# Side-chain swaps in a minibinder against steroid delta-isomerase

The target is steroid delta-isomerase from Myxococcia.

Target sequence: MKQGDGSMLAEDAALVAAQNSWKCVMSHDKEGWLSLMADDVLVEDPIGQGPTNPTGEGVRGKSALGEFYDQNIRDSQIHIETHESYHAGLESAHKLTLTTTLSNGVVSKVTSIFTYRLGEDGLITNLRGYWKLSDMSFSQP

Starting minibinder: SDDMTDEEKARAIADAARELALFLKRKRKRRGFSDDEIERLIERWLDELKDEYTDEMLEEAYDILVERVLG

Nobody has measured binding here; all the structures and outcomes below are computed predictions.

## Helix 2 and the loop before it

The first mutant is R40T, in binder helix 2, and predicted binding is about the same. Arginine and threonine both only graze the target's Q49, so there seems little to gain or lose. The binder's R26 picks up a contact with target L102, but the starting design remains the running best.

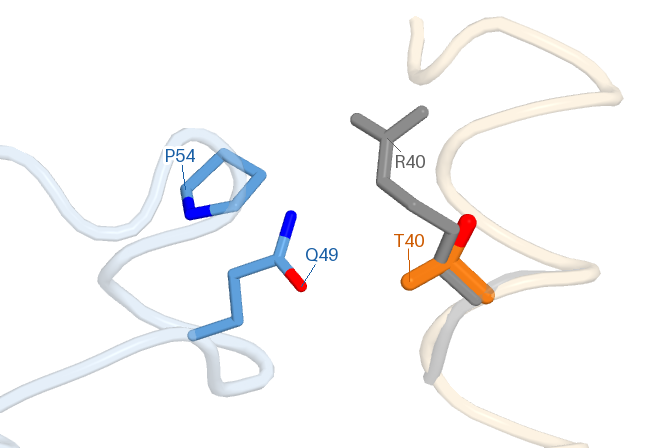
R40T near target Q49 and P54, with the old side chain gray, the new one orange and target residues blue. The close-ups each come from a single predicted structure, whose polar contacts are dashed; the text follows the consensus of the predictions, so the two can differ.

W45Y, further along helix 2, makes predicted binding stronger and becomes the running best. Tyrosine rests against target L133 and S134, as tryptophan does. Binder R26 again reaches target L102, but that brings no benefit with R40T. The smaller ring may fit more comfortably, though the contacts don't explain the gain.

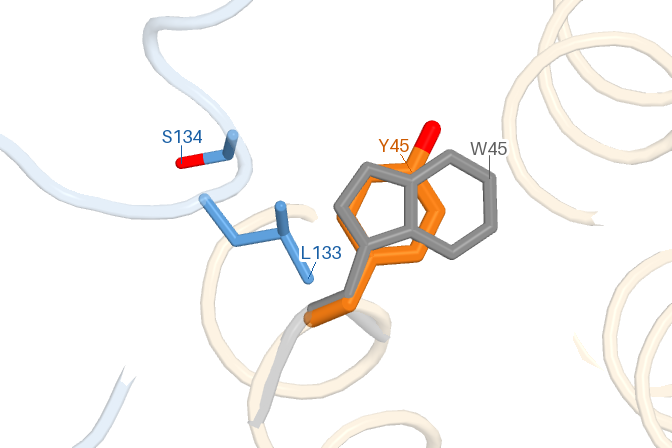
W45Y beside target L133 and S134.

With F33L, in the binder's loop, predicted binding is far weaker. The phenylalanine lies against target P51 and P54, while the leucine mutant cannot be placed reliably on the target. Aromatic faces stack well on proline rings, which a branched leucine probably cannot imitate. F33 stays.

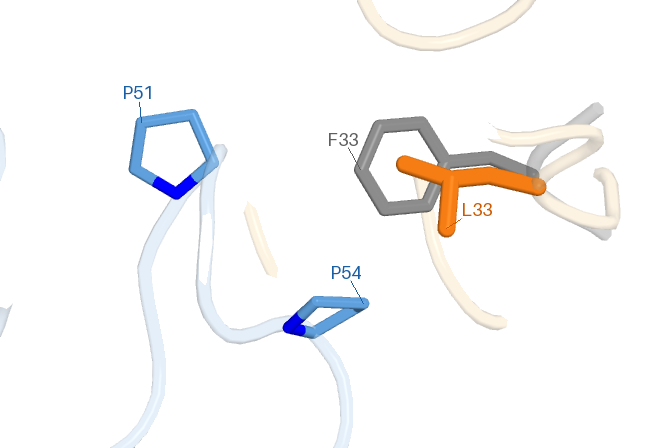
F33L laid onto the earlier design's pose, with target P51 and P54.

## Packing and hydrogen bonds across both helices

Pairing F23S in helix 1 with E37R in helix 2 weakens predicted binding sharply, and both are dropped. F23 nestles among target P51, L102, S108, M136 and F138, whereas E37 hardly reaches target P54. The mutant's placement is uncertain. Emptying a largely hydrophobic pocket is the likelier cause, but neither swap is tested alone.

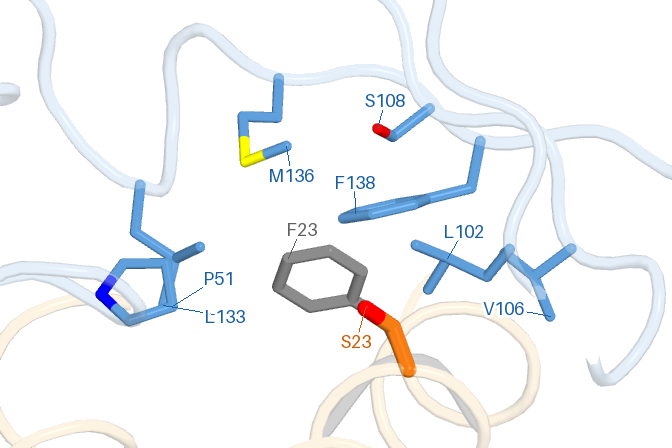
F23S overlaid on the earlier design's pose, among target P51, L102, S108, M136 and F138.

E48Q, in helix 2, gives much weaker predicted binding. The glutamate sits against target K132 and S134, hydrogen bonding to both the backbone and side chain of S134. Glutamine is nearly the same shape, yet yields no dependable complex. It removes the charge and replaces an acceptor oxygen with a donor group, so the site plausibly needs the full carboxylate. E48 is kept.

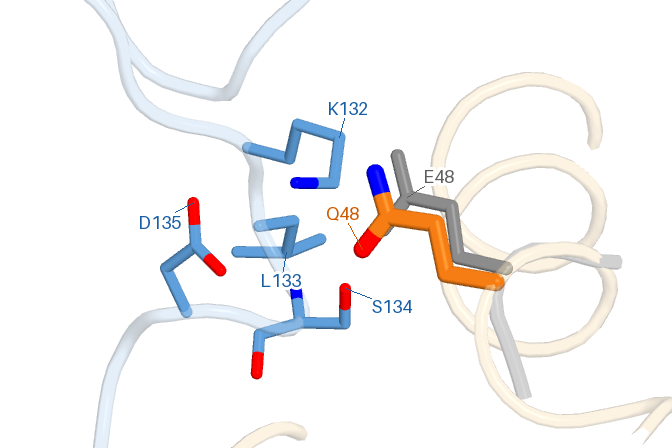
E48Q on the earlier design's pose, next to target K132, L133, S134 and D135.

Next is K27R in helix 1, for which predicted binding is far weaker. Lysine hydrogen bonds to target N72, and with arginine the model cannot settle on an arrangement. The positive charge is preserved, which suggests that the size or bonding geometry of lysine's tip matters. The swap is discarded.

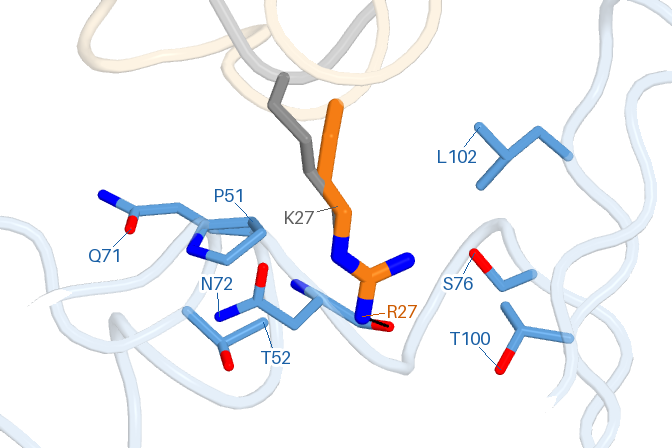
K27R with nearby target residues, including P51, T52, Q71 and N72.

The helix 2 double mutant L41H and Y45A is predicted to bind much more weakly. In the running best, L41 meets target G50 and Y45 covers target L133 and S134; the mutant has no trustworthy contacts to compare. Histidine adds polarity and alanine removes a ring, so either could spoil the packing. Neither is kept.

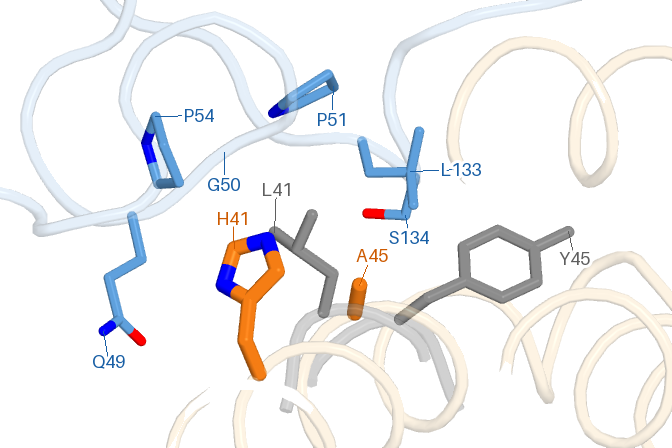
L41H and Y45A with target Q49, G50, P51, P54, L133 and S134.

Back in helix 1, K27G leaves predicted binding far weaker, so lysine stays. Glycine has no side chain to reach target N72 and tends to loosen helices, either of which could explain why the binder's position becomes uncertain. Taken with K27R, this suggests that neither keeping the charge nor making room can replace lysine.

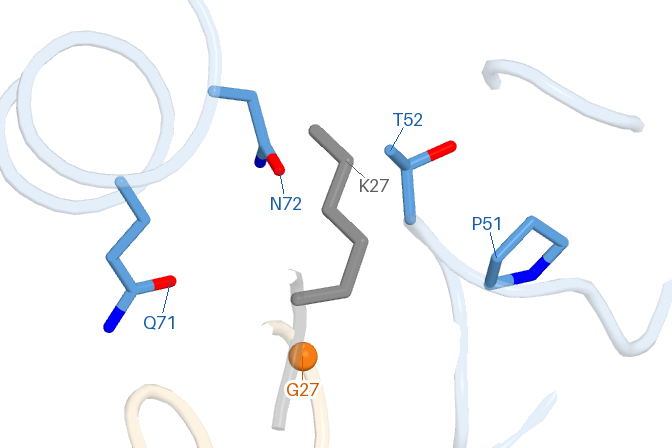
K27G near target P51, T52, Q71 and N72.

## Around the target's Q49 to P54 loop

Combining R31M in helix 1 with R44M in helix 2 strengthens predicted binding, and both join the running best. M31 keeps the arginine's contacts with target P54 and Q71 and adds T52. M44 settles against target Q49, which R44 only skims. Flexible, uncharged methionine may suit this proline-containing loop better than arginine, although the credit cannot be divided between the swaps.

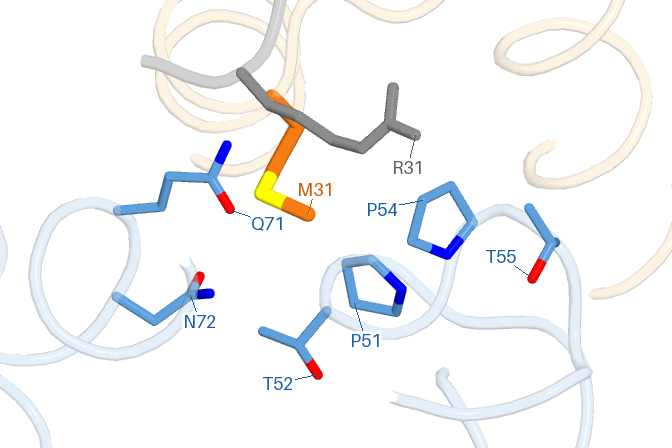
R31M with target residues including T52, P54 and Q71.

Predicted binding is weaker with K27F in helix 1 plus E43L in helix 2, and the pair is set aside. F27 trades the hydrogen bond to target N72 for packing against P51 and T52. Binder L22 also loses its backbone hydrogen bond to target N104 and its contact with V106, and binder M31 leaves target T52. Position 43 makes no lasting contact either way, so suspicion falls on the ring shifting helix 1, though E43L is not ruled out.

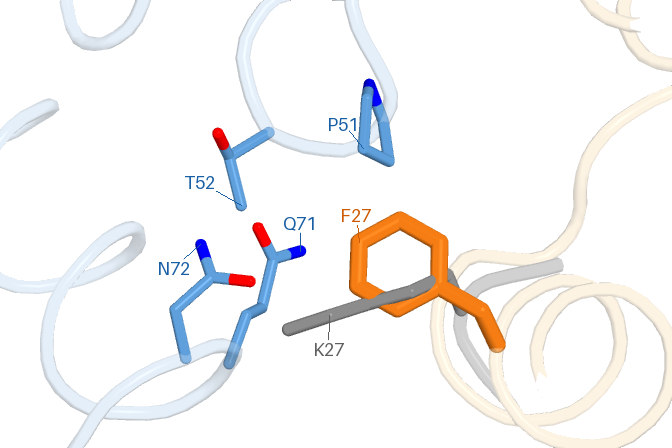
K27F beside target P51, T52, Q71 and N72.

## The face of helix 1 and the interface rim

E19G, in helix 1, gives stronger predicted binding and is carried forward. Glutamate leans on target F138, while glycine only brushes V106 and F138. Meanwhile binder L22, about a turn away, gains a contact with target Q140. Removing a side chain may help by letting a neighbor approach the target.

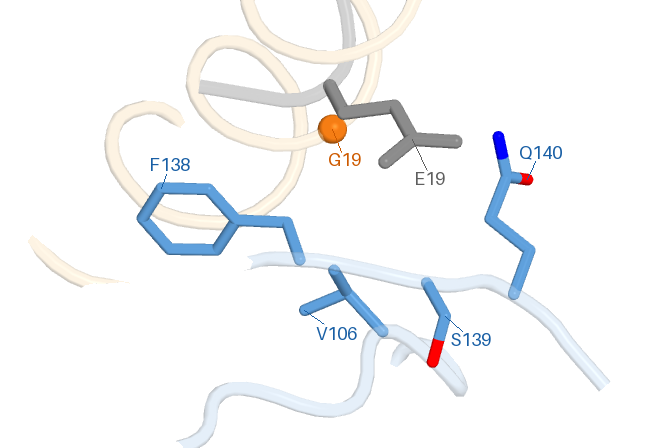
E19G with target V106, F138, S139 and Q140.

K27Y together with R30N, both in helix 1, makes predicted binding far weaker. Y27 presses against target P51, T52, N72 and L102 but lacks the hydrogen bond to N72. R30 forms a salt bridge with target D75 and hydrogen bonds with D70 and Q71; N30 bonds only to the Q71 backbone. Binder L41 also loses target P51. The lost polar interactions probably outweigh both the new packing and any relief from taking a positive charge away from target R74. The swaps' separate costs are unknown, and neither is retained.

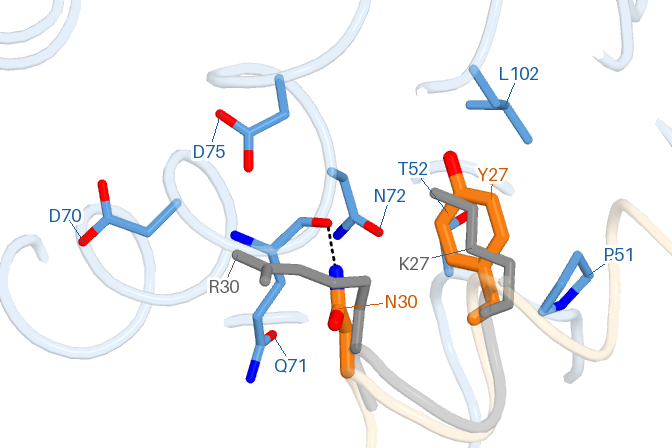
K27Y and R30N among target P51, T52, D70, Q71, N72, D75 and L102.

R40T, now made in helix 2 of the current running best, leaves predicted binding essentially unchanged. Once again, either residue makes only glancing contact with target Q49, as expected of a peripheral position. R40 remains.

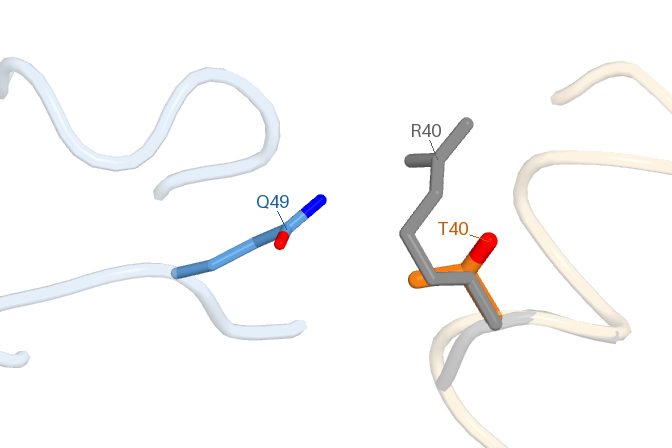
R40T beside target Q49.

For R26V, in helix 1, predicted binding is stronger, making this mutant the running best. Arginine touches target L102 and hydrogen bonds to S103. Valine gives up that bond and fits against L102 and N104. A compact hydrophobic group may be worth more here than a hydrogen bond from a long, mobile side chain.

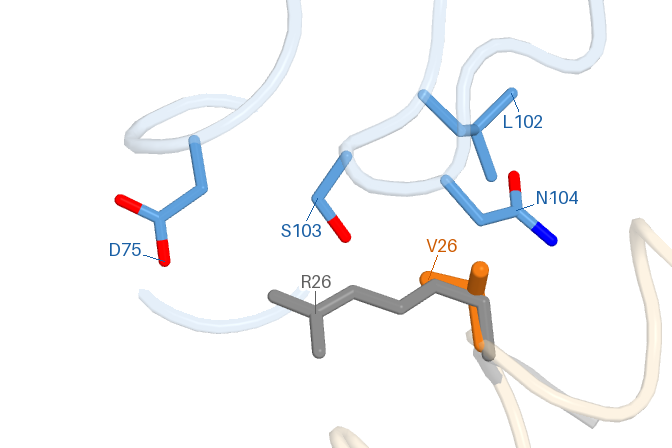
R26V with target D75, L102, S103 and N104.

## Beside the target's F138

L20I, in helix 1, weakens predicted binding and is not kept. Leucine spans target L133 and F138, while isoleucine reaches only F138. Binder F23 also changes partners, gaining target L133 and losing S108. Moving the branch point closer to the backbone seems to disturb this shared hydrophobic patch.

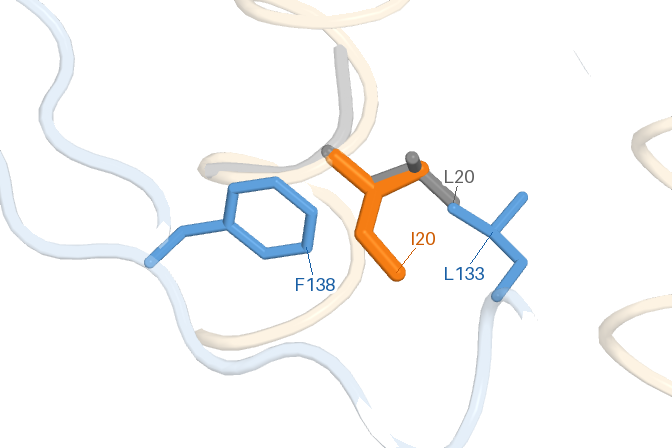
L20I near target L133 and F138.

Next door, G19Y is predicted to bind more weakly, so glycine stays. Tyrosine lies against target F138, S139 and Q140, where glycine makes little contact, and binder M31 regains target T52. However, binder L22 loses Q140. As with glutamate, a side chain at 19 may obstruct a more useful fit by L22.

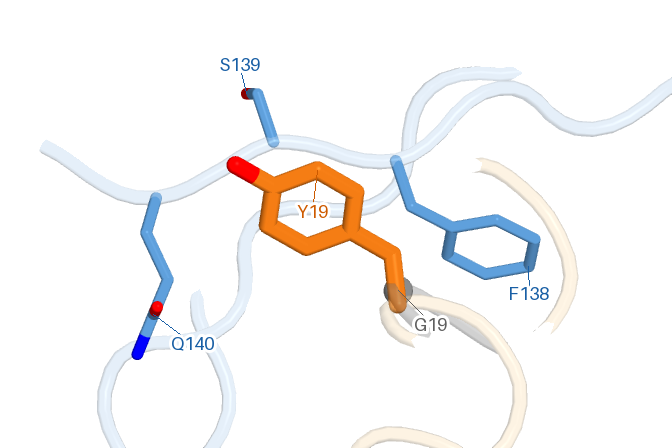
G19Y with target F138, S139 and Q140.

## The whole interface

The best design overall carries E19G, R26V, R31M, R44M and W45Y. Its interface is modelled with confidence, and its predicted binding is far stronger than the starting design's.

Final sequence: SDDMTDEEKARAIADAARGLALFLKVKRKRMGFSDDEIERLIEMYLDELKDEYTDEMLEEAYDILVERVLG

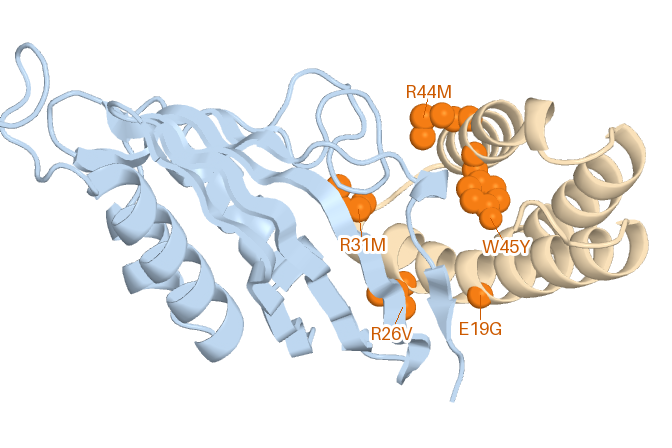
The final complex, with the target pale blue, the binder pale orange and side chains that differ from the start as orange spheres.

The predictions favor a hydrophobic center, with binder F23 in the target pocket around L102, M136 and F138, and leucine at 20 bridging target L133 and F138. Along the target's Q49 to P54 loop, they favor an aromatic ring at 33, supported by L41 and by methionines at 31 and 44, which are only tested together. Tyrosine suits 45, valine suits 26 and glycine suits 19, while 40 accepts arginine or threonine.

The favored polar anchors are binder K27 to target N72, E48 to target S134 and, less certainly, R30 to target D75. The predictions argue against stripping the rings from 23 or 45, though both results come from double mutants, and against adding rings at 19 or 27 for extra contact. They also warn against assuming that a similar residue will do: K27R, E48Q, F33L and L20I all weaken predicted binding.